The target was a putative plant SNARE protein from Mesangiospermae, with this sequence: MSAELEQIDGEITDIFRALQNGFQKLDKIKDPNRQSKQLEELTGKMRECKRLIKEFDRAIKDEESRNPPEVNKQLNEKKQSMIKELNSYVALRKTYQNSLGNKRVELFDMGTGGSDPVAEDNVQMASGYT

The starting binder was a nanobody, numbered sequentially along its chain: QVQLQESGGGLVQPGGSLRLSCAASGFTFSVYGMSWVRQAPGEGREWVSGISFFGDVTDYADSVKGRFTIARDNVKNTLYLLMDSLKSDDTAVYYCAKSRRMTSTRGRYSFDSWGQGTQVTVSS

A model of the two together, with the target as the first chain:
Amino acid sequence: MSAELEQIDGEITDIFRALQNGFQKLDKIKDPNRQSKQLEELTGKMRECKRLIKEFDRAIKDEESRNPPEVNKQLNEKKQSMIKELNSYVALRKTYQNSLGNKRVELFDMGTGGSDPVAEDNVQMASGYT
Amino acid sequence: QVQLQESGGGLVQPGGSLRLSCAASGFTFSVYGMSWVRQAPGEGREWVSGISFFGDVTDYADSVKGRFTIARDNVKNTLYLLMDSLKSDDTAVYYCAKSRRMTSTRGRYSFDSWGQGTQVTVSS
Repeated sequence: MSAELEQIDGEITDIFRALQNGFQKLDKIKDPNRQSKQLEELTGKMRECKRLIKEFDRAIKDEESRNPPEVNKQLNEKKQSMIKELNSYVALRKTYQNSLGNKRVELFDMGTGGSDPVAEDNVQMASGYT
Repeated sequence: QVQLQESGGGLVQPGGSLRLSCAASGFTFSVYGMSWVRQAPGEGREWVSGISFFGDVTDYADSVKGRFTIARDNVKNTLYLLMDSLKSDDTAVYYCAKSRRMTSTRGRYSFDSWGQGTQVTVSS
């Protein structure tokens, strides 16, 4: 396994740990404005994670001819596990966004409504061809 | 759920050999680095050896280099530790540990799952 793949795996793993910790912290935040700010920070980490998974996939393909077939199979399995874990955080984030939106509608309409690019750009949906 | 079950421990004379096994289930074994960690009576846990997901990169604590061999079988989902030239200082409970990464790591914060352990006793 190359140093590039090892480095990208480490960076993604660090982001997953940060996401896990960040969502646990989010459960303790009651102020909707602070909760929204924390969600923005977590969204940024998920976007970076998505970029890194795309880099991991590219690196697998660049090395494919130099690796034994079983190594390539294991690397693709790791990629799929990374995609699955990211998607679980995307789904978790969506539940907090829905809760926050309901609080705003009940008390005061702030007029916010932008879509989440991470949810629309699910890595599994983007990586299923060529 | 992640399950790790060690076996193959026992009583052995100094200079003897043992082969430890760790059966893994509840996760995709072949994509994670794995380690052996031991704990002697009255002591903290000591990292012994680690192996990458493919098995091509191995690392050992200085105290066991040249005597212990780590291996894995990704078809059988099993981690191994072959221990040769055993000494009384090797007496410990030996634990199988799962890394969060594809590579072996020495840091305890890197492991997310542990087995129950198997006792190795080296005595004359």

Every structure and outcome here was predicted by computation, and none was measured.

The first variant carried M102Y, in the binder's CDR3 loop. The methionine lay against the target's M1, D9, F56, L75 and K78, and its backbone made a hydrogen bond to D9. With tyrosine, predicted affinity was lower than that of the starting design, which remained the incumbent, the best design so far. The variant could not be placed reliably on the target. Perhaps a rigid ring with a polar tip fitted poorly where a flexible, nonpolar chain had been.

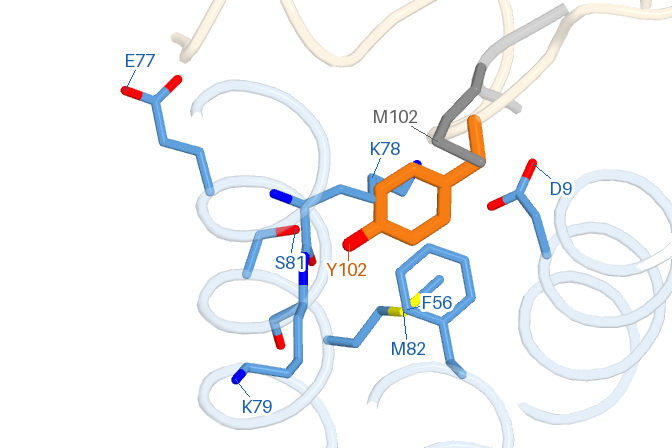
M102Y is laid onto the incumbent's pose near target D9, F56 and K78, with the old side chain gray, the new one orange and target residues blue. Each close-up shows one of several predicted models, with close polar atoms joined by dashes; only those that persist from model to model count as bonds in the text.

One position earlier in the loop came R101H. This arginine rested on the target's G10 and T13 and formed a salt bridge with D14. The edit was predicted to impair binding severely, and no dependable pose emerged. Histidine is shorter and mostly neutral, so it probably could not stand in as a partner for the aspartate.

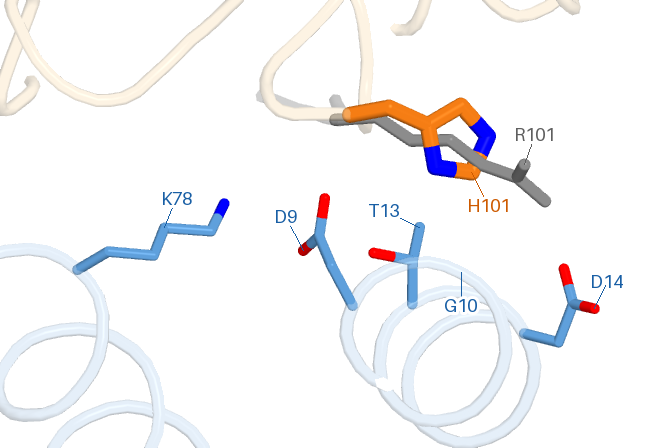
R101H is shown with target G10, T13 and D14.

Farther along CDR3, S110D replaced a serine that had no lasting contact with the target. Predicted binding was improved, and this variant became the incumbent. The aspartate lay against the target's T13 and formed a salt bridge with R17. It also came near the negative charge of target D14, but the attraction to R17 apparently outweighed that repulsion.

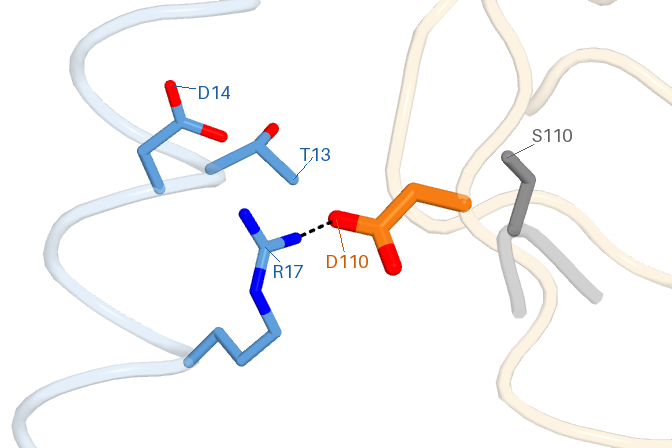
S110D appears beside target T13, D14 and R17.

With S110D carried forward, D56R reversed a charge in CDR2, where the aspartate only grazed the target's M1. Predicted affinity decreased sharply, and the complex had no convincing arrangement. So light a contact did not explain so large a loss. One possibility is that a long, positive side chain was unwelcome near the target's amino terminus, which can also carry a positive charge.

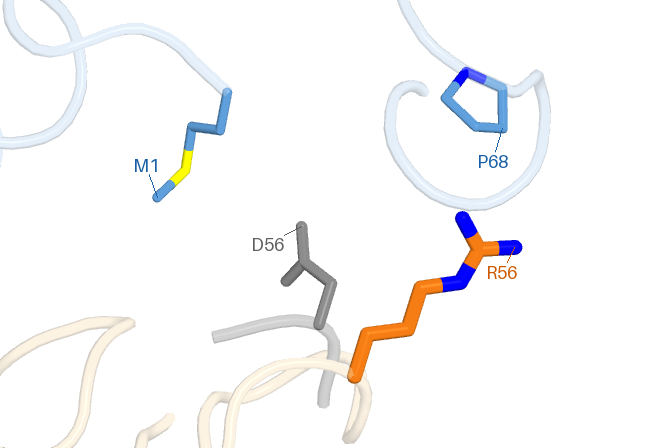
D56R is shown with target M1 and P68.

The next variant combined S30R in CDR1 with M102I and R108E in CDR3. Binder S30 touched the target's Q74 and made a backbone hydrogen bond to it, M102 sat among target M1, D9, F56, L75 and K78, and R108 formed a salt bridge with target E6. Together the edits were predicted to impair binding.

R30 kept the contacts with Q74 and added a salt bridge to target E77. I102 retained the backbone bond to D9 and picked up target E6, but no longer reached F56 or L75, while E108 had no stable partner. The shorter reach of isoleucine and the lost bridge to E6 were both plausible costs, though their shares could not be separated.

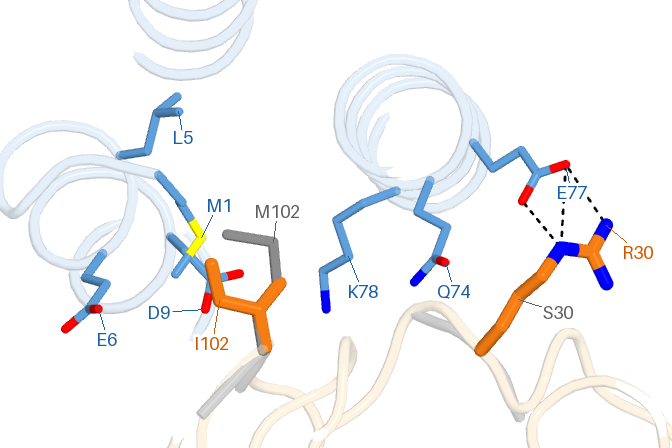
M102I and S30R are shown with target residues including M1, E6, D9, Q74 and E77.

M102F then put phenylalanine in place of the methionine that reached the target's F56 and L75. Predicted binding was greatly reduced, with no trustworthy pose to inspect. Since phenylalanine is thoroughly hydrophobic, a nonpolar character alone seemed insufficient. Taken with the tyrosine result, this suggested that the site preferred a slender chain able to bend between its neighbors.

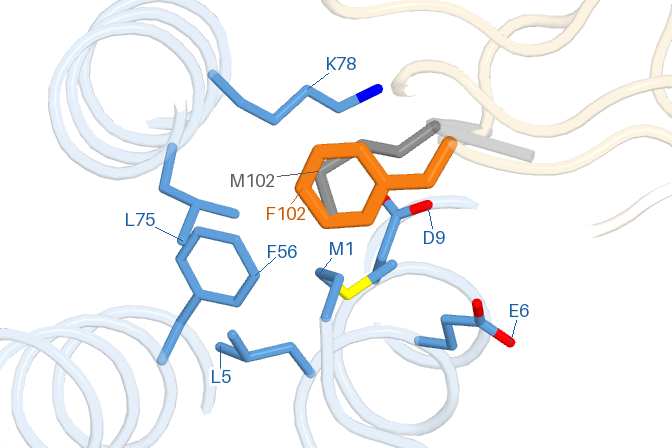
M102F is drawn among target M1, D9, F56, L75 and K78.

Another charge reversal, R100E, fell in CDR3. In the incumbent, this arginine leaned on the target's T13, hydrogen-bonded to Q20 and made a backbone hydrogen bond to K78. Predicted affinity was much lower, and the binder's position became uncertain. Glutamate could in principle keep a backbone bond, so the likelier causes were the loss of arginine's long side chain or an added negative charge facing the helix that carries target D9 and D14.

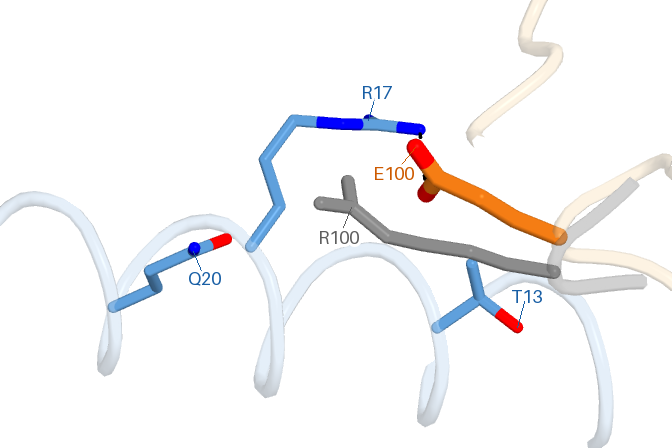
R100E appears with target T13, R17 and Q20.

Back at position 102, M102R exchanged the methionine lying against target M1, D9, F56, L75 and K78 for another long, flexible residue. Predicted affinity decreased steeply, and no reliable complex was obtained. Even with D9 nearby, placing a charged group against the hydrophobic F56 and L75 would probably be costly, because it would have to shed its surrounding water.

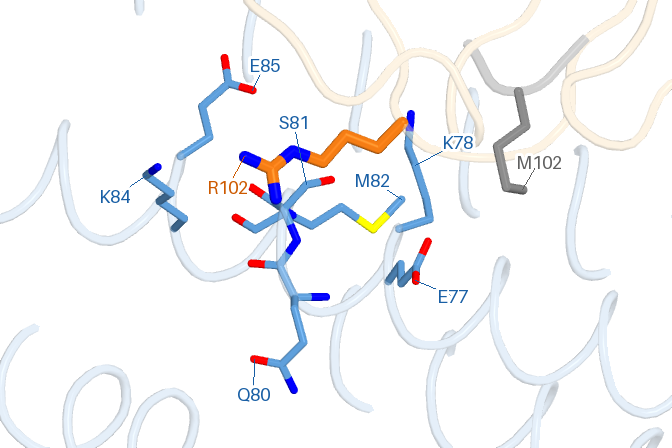
M102R is overlaid on the incumbent's pose, with target E77, K78, S81 and E85 among the residues drawn.

D56E kept the negative charge of the CDR2 aspartate that brushed the target's M1 and lengthened the side chain by one carbon. Predicted binding was reduced. The glutamate made no persistent contact with the target. The loss was milder than with arginine, which suggested that charge mattered here but that aspartate's compact shape mattered too.

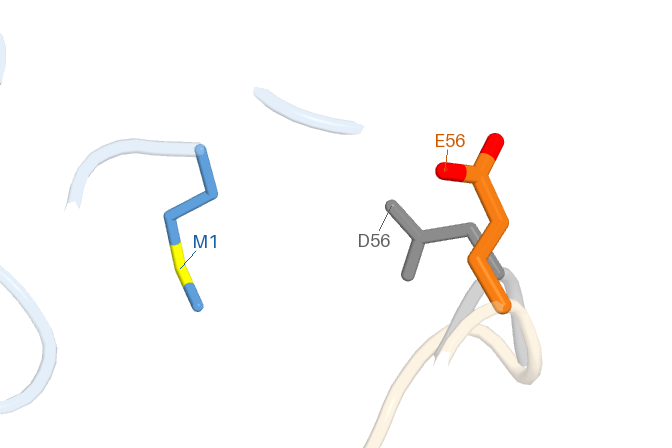
D56E is shown beside target M1.

R101H came up again, now on the design containing S110D. Here the arginine touched the target's T13 and still formed its salt bridge with D14. Once more predicted affinity was far lower, and the variant had no well-defined pose. The contact gained between binder D110 and target R17 apparently did not make this arginine dispensable.

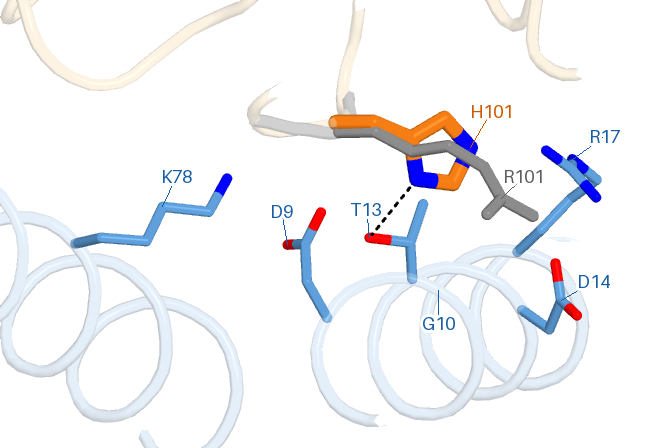
R101H is drawn with target T13, D14 and R17, among others.

Three neighboring CDR3 residues then changed together, through R100H, R101Y and M102A. On the target, the first had contacted T13, Q20 and K78, the second T13 and D14, and the third the patch around D9, F56 and L75. The combination was predicted to impair binding heavily, and it yielded no credible placement. It removed two positive charges and most of the methionine side chain. No one edit could be blamed, although single edits had already shown each position to be sensitive.

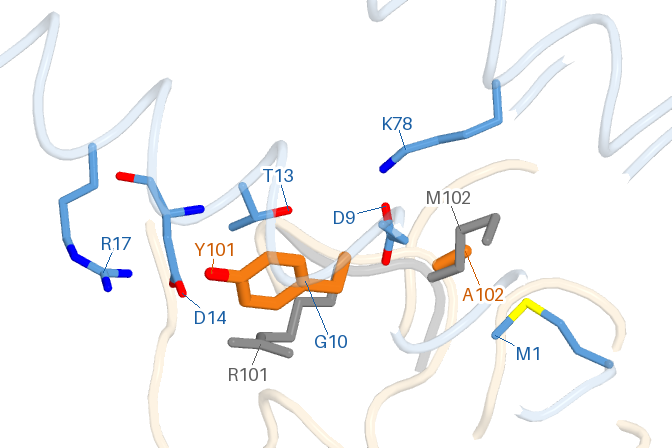
R101Y and M102A are laid onto the incumbent's pose near target D9, T13, D14 and K78.

In CDR1, V31I added one carbon to a valine that rested against the target's E77 and K78. Predicted affinity increased greatly, making this variant the incumbent. Isoleucine kept those contacts and also reached target Q74, while the neighboring binder residue Y32 gained a hydrogen bond to target S81. Glutamine, glutamate and lysine have polar tips, but their carbon stems offer a surface for nonpolar packing. The larger side chain probably covered that surface more fully and may have helped position Y32.

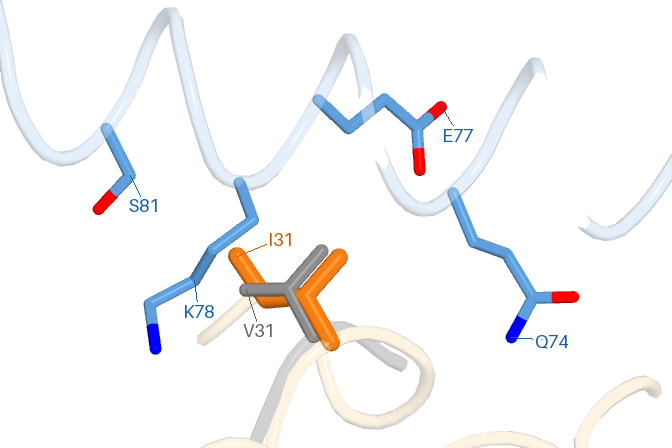
V31I is shown with target Q74, E77, K78 and S81.

On the design carrying V31I and S110D came F54S and V57R in CDR2, together with Y109D in CDR3. The phenylalanine had lain against the target's E70 and V71, whereas neither V57 nor Y109 had a consistent target contact. Predicted affinity was higher, and all three edits passed into the incumbent.

R57 formed a salt bridge with target E6. S54 only skimmed target V71 and Q74, but binder F53 now pressed against V71. D109 made no regular contact, and binder D110 lost its packing against target T13. The new salt bridge was a plausible source of the gain, with F53 perhaps covering for the missing ring, but none of these edits was tested alone.

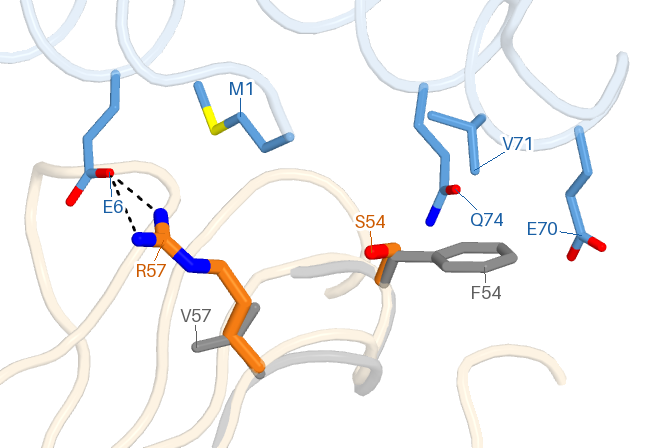
F54S and V57R appear with target M1, E6, E70, V71 and Q74.

The following variant combined S54L, R57K and M102K. The serine had been in faint contact with target V71 and Q74, the arginine paired with target E6, and the methionine now lay against target M1, D9, L75 and K78. Predicted binding was strongly reduced, and no pose could be assigned with confidence. A charge at position 102 was a reasonable suspect, given the M102R result, though the two CDR2 edits may also have contributed.

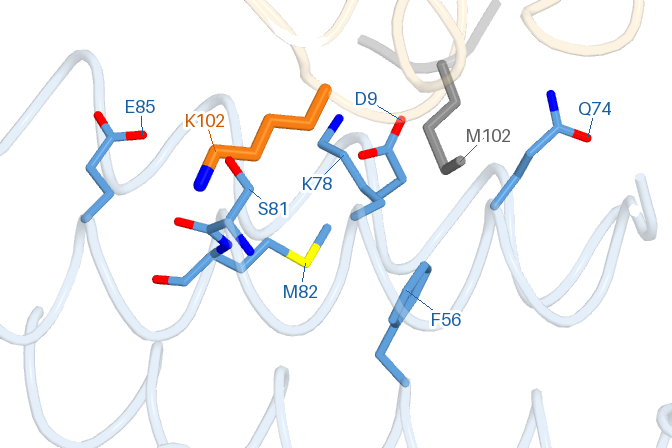
M102K is superimposed on the incumbent's pose, with target D9, F56, Q74 and K78 among the residues drawn.

F53I, S54N and D56I all fell within CDR2. In the incumbent, F53 nestled against the target's M1, V71, Q74 and L75, S54 lightly met V71 and Q74, and D56 now made a hydrogen bond to the backbone of M1. Predicted affinity decreased by a wide margin, leaving no clear binding geometry. Isoleucine could offer neither a broad aromatic face at 53 nor a hydrogen-bonding side chain at 56. Either loss could have mattered, and the effect of S54N remained unknown.

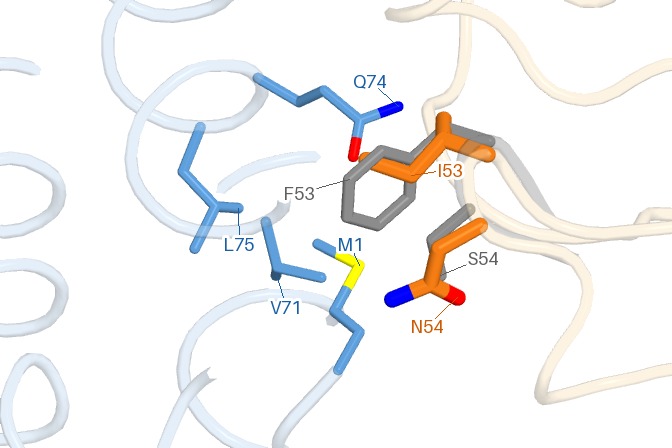
F53I and S54N are laid onto the incumbent's pose beside target M1, V71, Q74 and L75.

M102P put proline in place of the methionine that touched target M1, D9, L75 and K78 and bonded to D9 through its backbone. This edit was predicted to impair binding severely, and the modelled binder found no settled position. Proline has no backbone amide hydrogen to donate, restricts the shape of a loop and lacks methionine's reach, so it may have disrupted both the hydrogen bond and the packing.

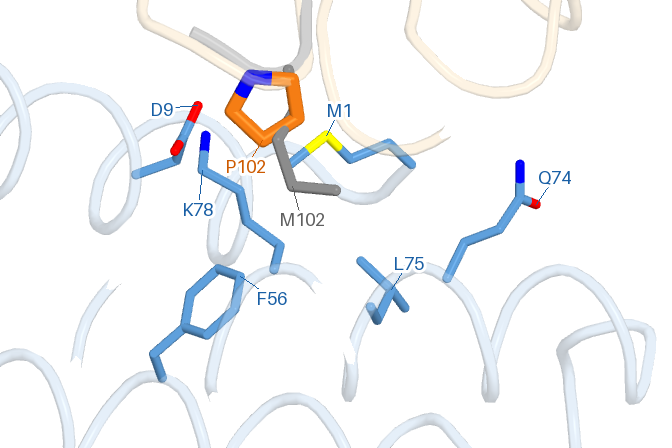
M102P is overlaid on the incumbent's pose near target M1, D9, F56, L75 and K78.

The best design overall was therefore the one carrying V31I, F54S, V57R, Y109D and S110D. Its predicted affinity was much higher than that of the starting nanobody, and its interface was modelled with confidence.

Its sequence was: QVQLQESGGGLVQPGGSLRLSCAASGFTFSIYGMSWVRQAPGEGREWVSGISFSGDRTDYADSVKGRFTIARDNVKNTLYLLMDSLKSDDTAVYYCAKSRRMTSTRGRDDFDSWGQGTQVTVSS

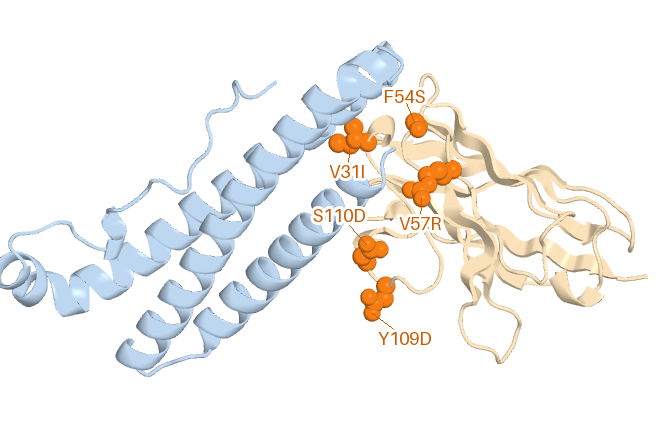
The whole final complex is shown with the target pale blue, the binder pale orange and the side chains that differ from the start as orange spheres.

Against this target, the predictions favored a CDR3 built around R100, R101 and M102. The arginines lay against target T13, with R101 pairing with target D14, and the slender, uncharged methionine fitted among target M1, D9, L75 and K78. In CDR1, they favored isoleucine over valine at 31, against target Q74, E77 and K78. In CDR2, they favored the short, acidic D56 beside target M1. The aromatic F53 and a positive R57 facing target E6 also belonged to the best interface, although those positions were only varied in combinations. Aspartate at binder position 110, near target R17, was favored when it was introduced.

The predictions argued against rings, charges or proline at binder position 102, histidine at 101, charge reversal at 100 or 56, and even a longer acid at 56. They favored leaving the center of CDR3 intact while adding closer packing and complementary charges around it.